The target is translation initiation factor IF-1 from Aster yellows witches'-broom phytoplasma.

Target sequence: MSKNNLNETESKIEIEAKVVELLSNDKFKVELPNKKTIIAYVSGKIRINNIRILPGDKVRIELSPYYPTQARITYRFK

Starting nanobody, numbered sequentially along the chain: EVQLVESGGGLVQAGGSLRLSCVASGIDASVDMMAWYRQPPGNERDWVATIVFEKLFYADSVKGRFTVSRDNAKNTLYLQMNSLEPEDTATYYCWDILRRIWGQGTLVTVSS

Predicted structure:
Amino acid sequence: MSKNNLNETESKIEIEAKVVELLSNDKFKVELPNKKTIIAYVSGKIRINNIRILPGDKVRIELSPYYPTQARITYRFK
Amino acid sequence: EVQLVESGGGLVQAGGSLRLSCVASGIDASVDMMAWYRQPPGNERDWVATIVFEKLFYADSVKGRFTVSRDNAKNTLYLQMNSLEPEDTATYYCWDILRRIWGQGTLVTVSS
Repeated sequence: MSKNNLNETESKIEIEAKVVELLSNDKFKVELPNKKTIIAYVSGKIRINNIRILPGDKVRIELSPYYPTQARITYRFK
Repeated sequence: EVQLVESGGGLVQAGGSLRLSCVASGIDASVDMMAWYRQPPGNERDWVATIVFEKLFYADSVKGRFTVSRDNAKNTLYLQMNSLEPEDTATYYCWDILRRIWGQGTLVTVSS
């Protein structure tokens, strides 16, 4: 029973942020538009493509509106 | 350090209304990215609603009956609950998304 019919319509919240600090290979402190910082984790797509993320980079993060406890970096802007 | 304090809970009859408040206090406190959860007696904590900047999201069970708003000048988040049903009986919590902190909760009891 791997399909959860009602859960597949979940919206994602996308926010542009700026990387301010590398905490570990997969974990970064990023600054949101309101100047507050959060911890965000790189997505598998970032990791698989060997995209390096450095302080100062602009990134896109995603949150779930249902369980907004984890932010994931899904894209690095040029 | 930021603290969240909910208030406004109480006993209300089915069909009634209640407005909850969540005040965020402390250095750099804000209510830009917040959520409401509720925990019915003896059950798990369930998601109710989320506000991220200007975007609002609601659980299907409360959509149309509950409305989230905020007053940024007072760092206060509100939950307006209308057409209350006994199933809405729970302790209601606000949650700071970025800091991952909970308030202490406010009890809402809806009687038949």

All structures and outcomes here come from computation, and no affinity has been measured.

The first variant puts asparagine in place of the binder's Ser30, in CDR1, and is predicted to weaken binding. Neither it nor the starting design docks convincingly, so contacts cannot explain the difference. The start remains the running best.

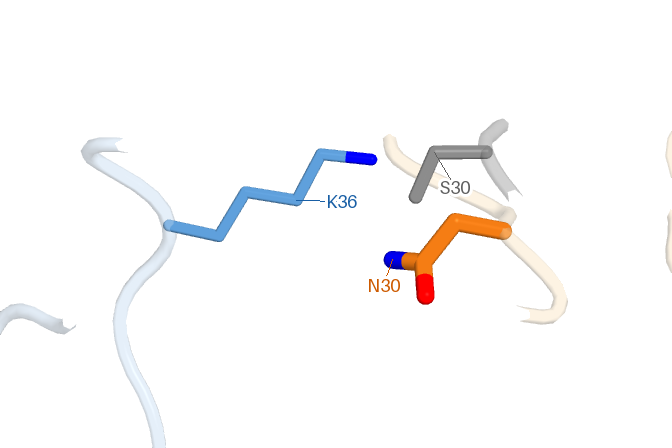
Asparagine (orange) in place of Ser30 (gray), with target Lys36 (blue). Throughout, dashed lines are the polar contacts of just the one model drawn; the text follows the consensus of the predictions, so the two can differ.

Arginine in place of Val52 and leucine in place of Phe53, both in CDR2, are together predicted to be deleterious. The binder's placement is still uncertain, and neither change is kept.

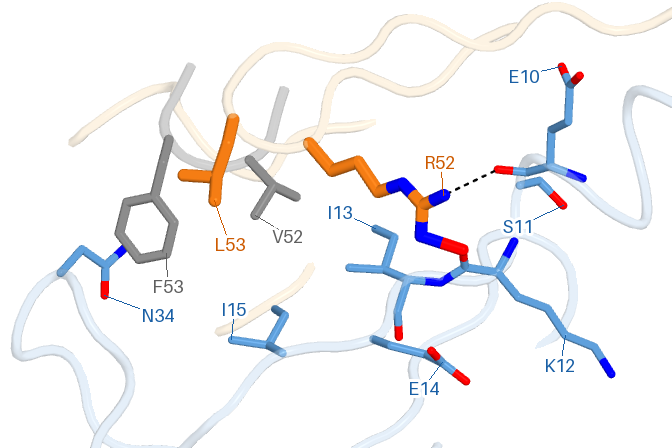
Arginine in place of Val52 and leucine in place of Phe53, with target residues including Ile13, Ile15 and Asn34.

Pairing asparagine in place of Phe53 with isoleucine in place of CDR3's Arg99 is predicted to weaken binding. Again there is no reliable complex to interpret, and the starting design stands.

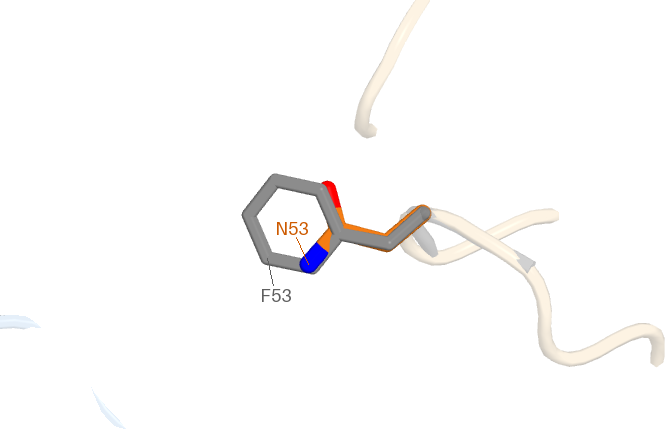
Asparagine in place of Phe53, with the old binder overlaid on the new pose and no target residue nearby.

Aspartate in place of Ser30 is predicted to strengthen binding and becomes the running best. The binder now takes a defined position, with Asp30 forming a salt bridge to target Lys36. Since the similarly sized but uncharged asparagine does not help, the negative charge is probably what matters.

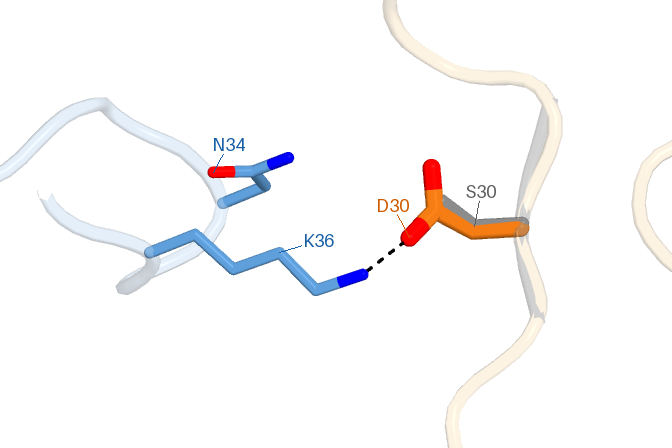
Aspartate in place of Ser30, with target Asn34 and Lys36 and the old binder overlaid on the new pose.

With tryptophan in place of Asp28 and valine in place of Met33, both in CDR1, binding is predicted to weaken sharply. In the running best, Asp28 makes a backbone hydrogen bond to target Lys36, and Met33 rests against target Ile15 and Leu32. The variant no longer docks reliably and is dropped. Either the bulky ring or the shortened side chain could be responsible.

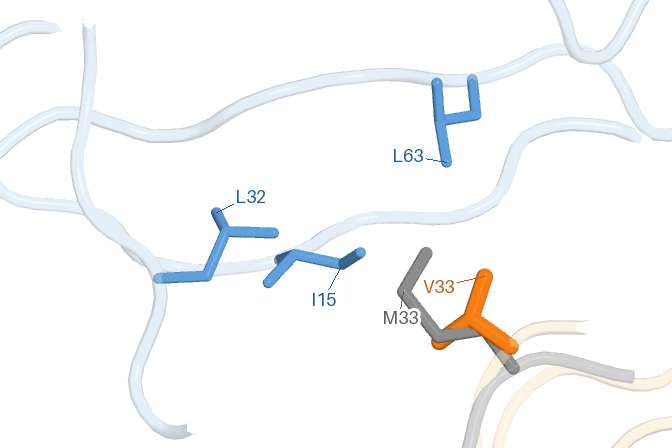
Valine in place of Met33, with target Ile15, Leu32 and Leu63.

Isoleucine in place of Leu56, in CDR2, is predicted to be neutral. Neither side chain keeps in contact with the target, which probably explains the indifference. Leu56 stays.

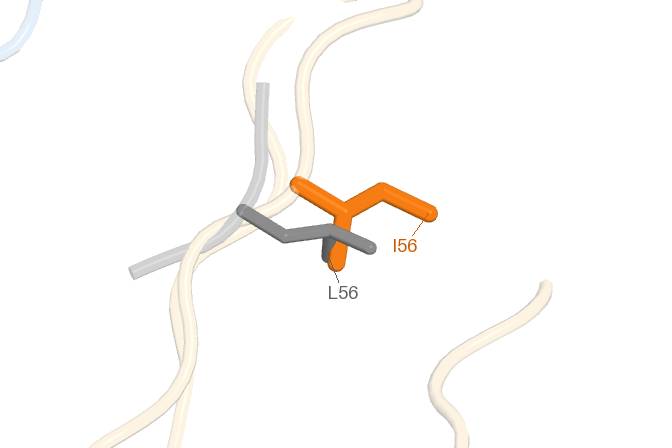
Isoleucine in place of Leu56, with no target residue close enough to draw.

In CDR3, methionine in place of Ile97 leaves predicted binding about the same and is not kept. The side chain trades target Pro68 for Leu63. Binder Trp47 and Thr50 gain hydrogen bonds to the backbone of target Pro65, and binder Phe57 settles against that proline, but binder Leu98 leaves target Leu32. These gains and losses may cancel.

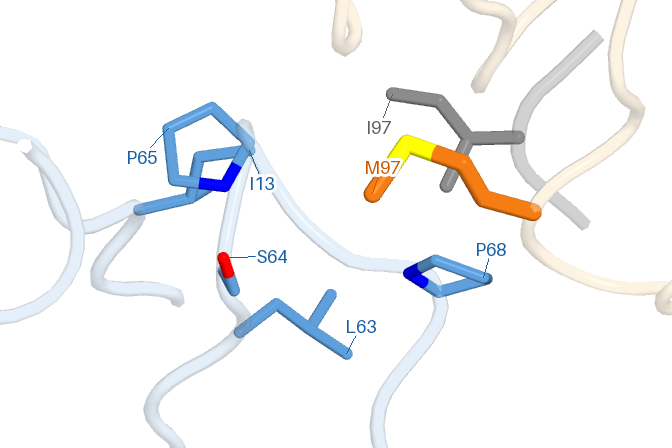
Methionine in place of Ile97, with target residues including Leu63, Pro65 and Pro68.

Valine in place of Met33, combined with glycine in place of CDR3's Arg100, is predicted to be deleterious. In the running best, Met33 meets target Ile15 and Leu32, and Arg100 lies against target Thr69. With both shortened, the docking becomes uncertain, perhaps through lost packing or a more flexible loop. The pair is discarded.

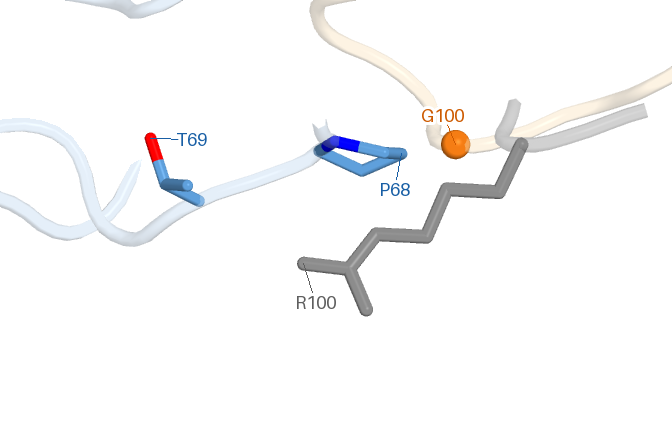
Glycine in place of Arg100, with target Pro68 and Thr69.

Phenylalanine in place of Ile97 and isoleucine in place of Leu98 are jointly predicted to strengthen binding, and both enter the running best. Position 97 moves from target Pro68 to Leu63, while position 98 keeps target Leu32 and Ile38 and adds Lys36. The binder's framework residues Tyr37 and Trp102 now reach Pro68. CDR3 seems to fit this largely nonpolar surface more closely, though neither change can be credited alone.

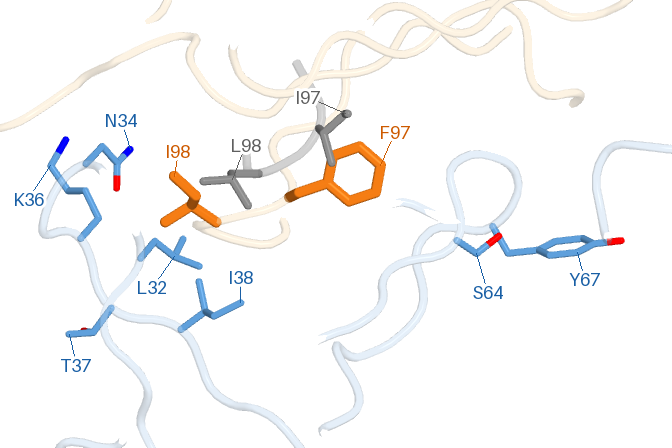
Phenylalanine in place of Ile97 and isoleucine in place of Leu98, with target residues including Leu32, Lys36 and Ile38.

A variant with phenylalanine in place of Met33 and lysine in place of Arg100 is predicted to weaken binding and is set aside. The ring retains target Ile15 and Leu32 and adds Leu63. Lysine, however, only leans on target Thr69, whereas arginine's branched polar tip can support the hydrogen bonds seen to the Pro68 and Thr69 backbone. Binder Ile98 also loses Leu32, and Trp102 loses Pro68. These losses may outweigh the added packing.

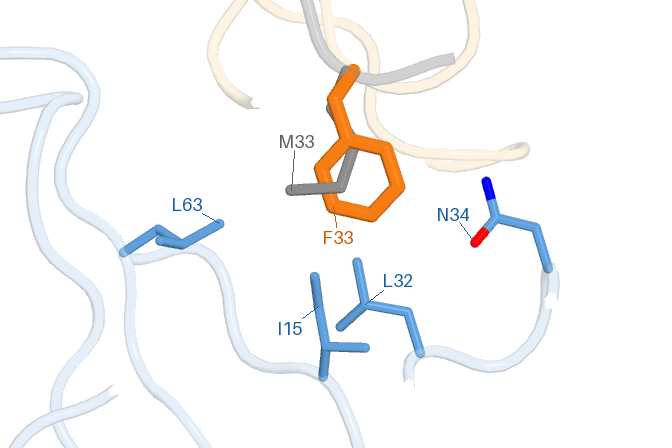
Phenylalanine in place of Met33, with target Ile15, Leu32, Asn34 and Leu63.

Valine in place of Phe53 is predicted to be deleterious, so Phe53 stays. The ring spans target Ile15, Pro33 and Asn34, while valine misses Asn34. The binder shifts, breaking the hydrogen bonds from its Asp28 to target Lys36 and from its Asp32 to Asn34, and pulling its Met33 off Ile15. New packing of binder Arg100 on target Thr69 apparently cannot compensate.

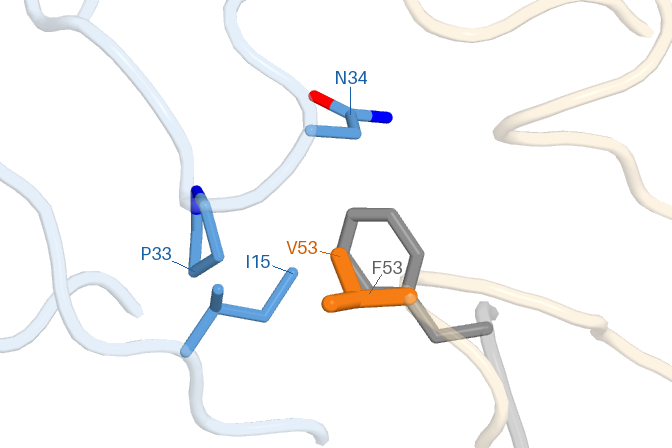
Valine in place of Phe53, with target Ile15, Pro33 and Asn34.

Proline in place of Asp28, alongside valine in place of Phe53, is predicted to weaken binding and is not adopted. Proline, which has no backbone amide hydrogen, loses the bond to target Lys36, and valine touches only target Pro33. In the shifted complex, binder Asp32 swaps target Asn34 for a salt bridge with Lys36, binder Val52 swaps target Ile13 for Leu63, and binder Met33 leaves Ile15. Valine is unfavorable alone, so proline's share is unclear.

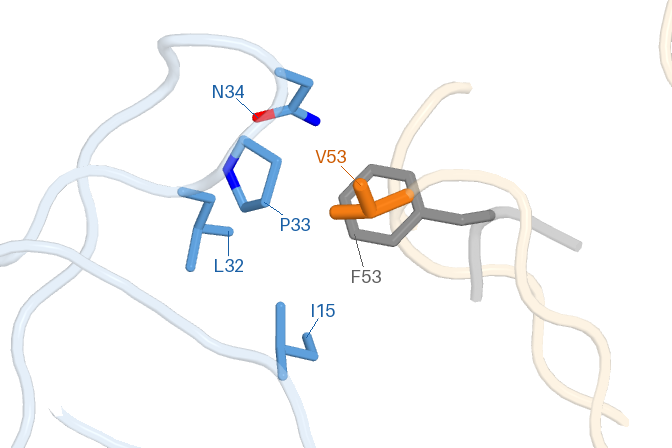
Valine in place of Phe53, with target Ile15, Leu32, Pro33 and Asn34.

Histidine in place of CDR2's Lys55 is predicted to be neutral. A hydrogen bond to the backbone of target Glu14 gives way to packing against Ile13. As the binder moves, its Met33 trades target Ile15 for Pro68 and its Phe53 gains Leu32, while its Tyr37 and Trp47 lose Pro68 and Pro65, respectively. The exchange appears even, and Lys55 is retained.

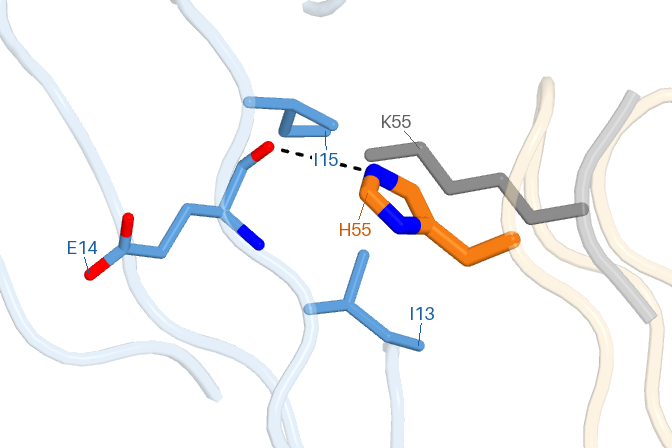
Histidine in place of Lys55, with target Ile13, Glu14 and Ile15.

With asparagine in place of Phe53 as the only change, predicted binding weakens greatly. No dependable docking remains, and the running best is unchanged. A small polar amide is presumably a poor substitute for the broad ring covering target Ile15, Pro33 and Asn34.

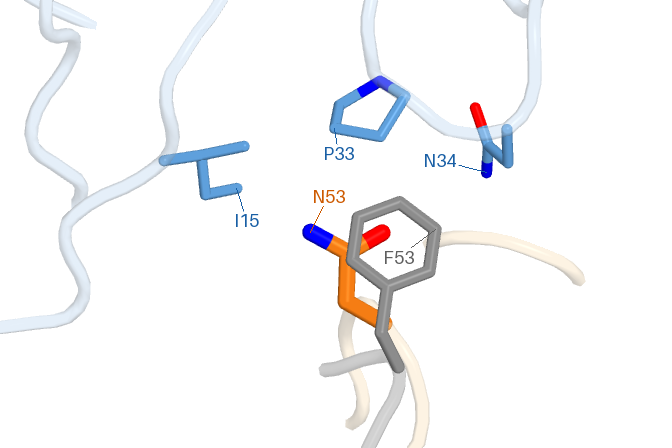
Asparagine in place of Phe53, with target Ile15, Pro33 and Asn34.

Isoleucine in place of Thr50, in CDR2, is predicted to strengthen binding greatly and joins the running best. Threonine touches target Pro65 and hydrogen-bonds to its backbone. Isoleucine gives up that bond but contacts both Pro65 and target Ile13, suggesting that nonpolar bulk is worth more here than a hydroxyl. Binder Trp47 also gains a hydrogen bond to target Tyr66, and binder Arg100 bonds to the backbone of target Ile39 and rests on Thr69.

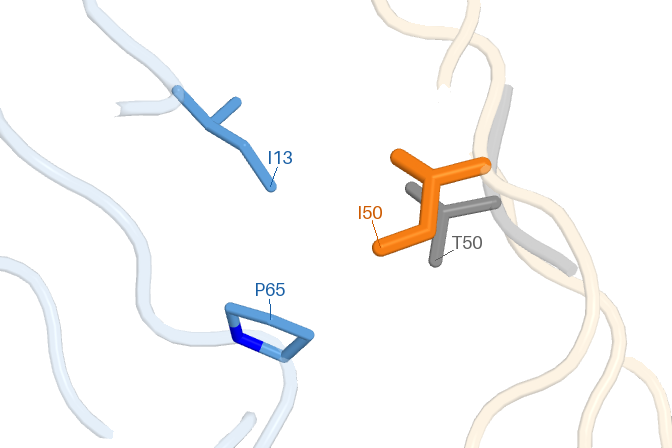
Isoleucine in place of Thr50, with target Ile13 and Pro65.

Arginine in place of Lys55, together with asparagine in place of Arg99, is predicted to be neutral and is not carried forward. Arginine preserves the hydrogen bond to the backbone of target Glu14. Asparagine removes a positive charge near target Lys36 but finds no lasting contact, and binder Arg100 loses its packing on target Thr69. Any relief from charge repulsion seems small or offset.

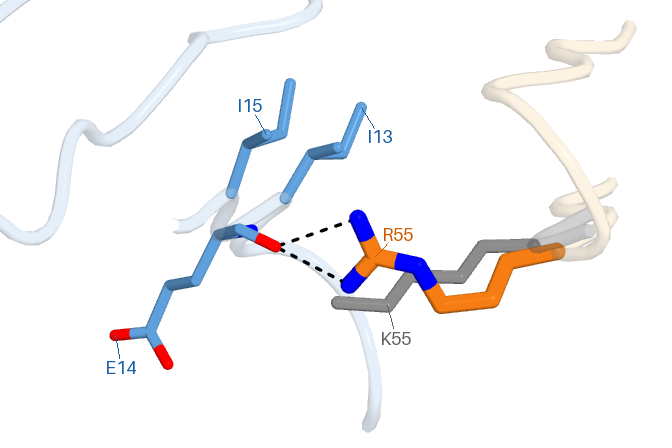
Arginine in place of Lys55, with target Ile13, Glu14 and Ile15.

Valine in place of Phe53, now with Ile50 present, is predicted to be strongly deleterious and is dropped. Valine again misses target Asn34 and the binder shifts, with its Asp28, Asp32 and Met33 losing their respective contacts with target Lys36, Asn34 and Ile15. Asp32 forms a salt bridge with Lys36 instead. The ring seems to help hold neighboring CDR1 in position on the target.

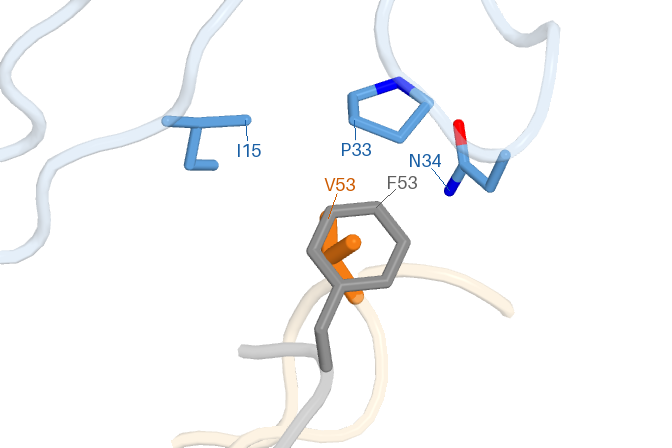
Valine in place of Phe53, with target Ile15, Pro33 and Asn34.

Combining isoleucine in place of Phe53 with leucine in place of Phe97 is predicted to weaken binding severely, and neither is kept. Position 53 retains target Pro33 and Asn34 but loses Ile15. Phe97 lies against target Leu63 and Pro68 in the running best, whereas leucine only grazes Leu63. Both replacements are hydrophobic, so size or shape is the likely problem at one or both sites.

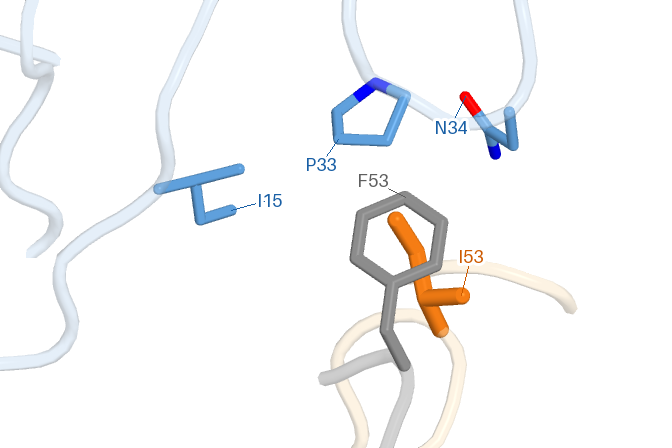
Isoleucine in place of Phe53, with target Ile15, Pro33 and Asn34.

The best design overall carries aspartate in place of Ser30, isoleucine in place of Thr50, phenylalanine in place of Ile97 and isoleucine in place of Leu98. Its interface is modelled with confidence, and it is predicted to bind far more strongly than the start.

Final sequence: EVQLVESGGGLVQAGGSLRLSCVASGIDADVDMMAWYRQPPGNERDWVAIIVFEKLFYADSVKGRFTVSRDNAKNTLYLQMNSLEPEDTATYYCWDFIRRIWGQGTLVTVSS

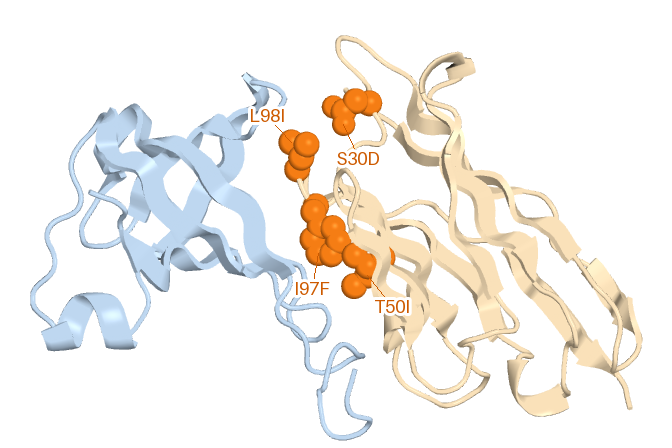
The final complex, with the target in pale blue, the binder in pale orange and the changed side chains as orange spheres.

For this target, the predictions favor broad nonpolar packing supported by polar contacts. In the binder's CDR2, that means isoleucine at 50 against target Ile13 and Pro65, and an aromatic ring at 53 over Ile15, Pro33 and Asn34. In CDR3, they favor Phe97 and Ile98 as a pair, covering target Leu63, Pro68, Leu32 and Ile38. In CDR1, they favor a negative charge at 30, facing target Lys36. The binder's framework aromatics Tyr37, Trp47 and Trp102 add contacts along the target loop from Pro65 to Pro68.

The predictions disfavor smaller or polar residues at binder position 53 and an uncharged amide at 30. They also lean toward keeping Asp28, Met33 and Arg100, although that evidence comes only from paired changes. Positions 55, 56 and 99 appear to tolerate the replacements tried, with no predicted gain.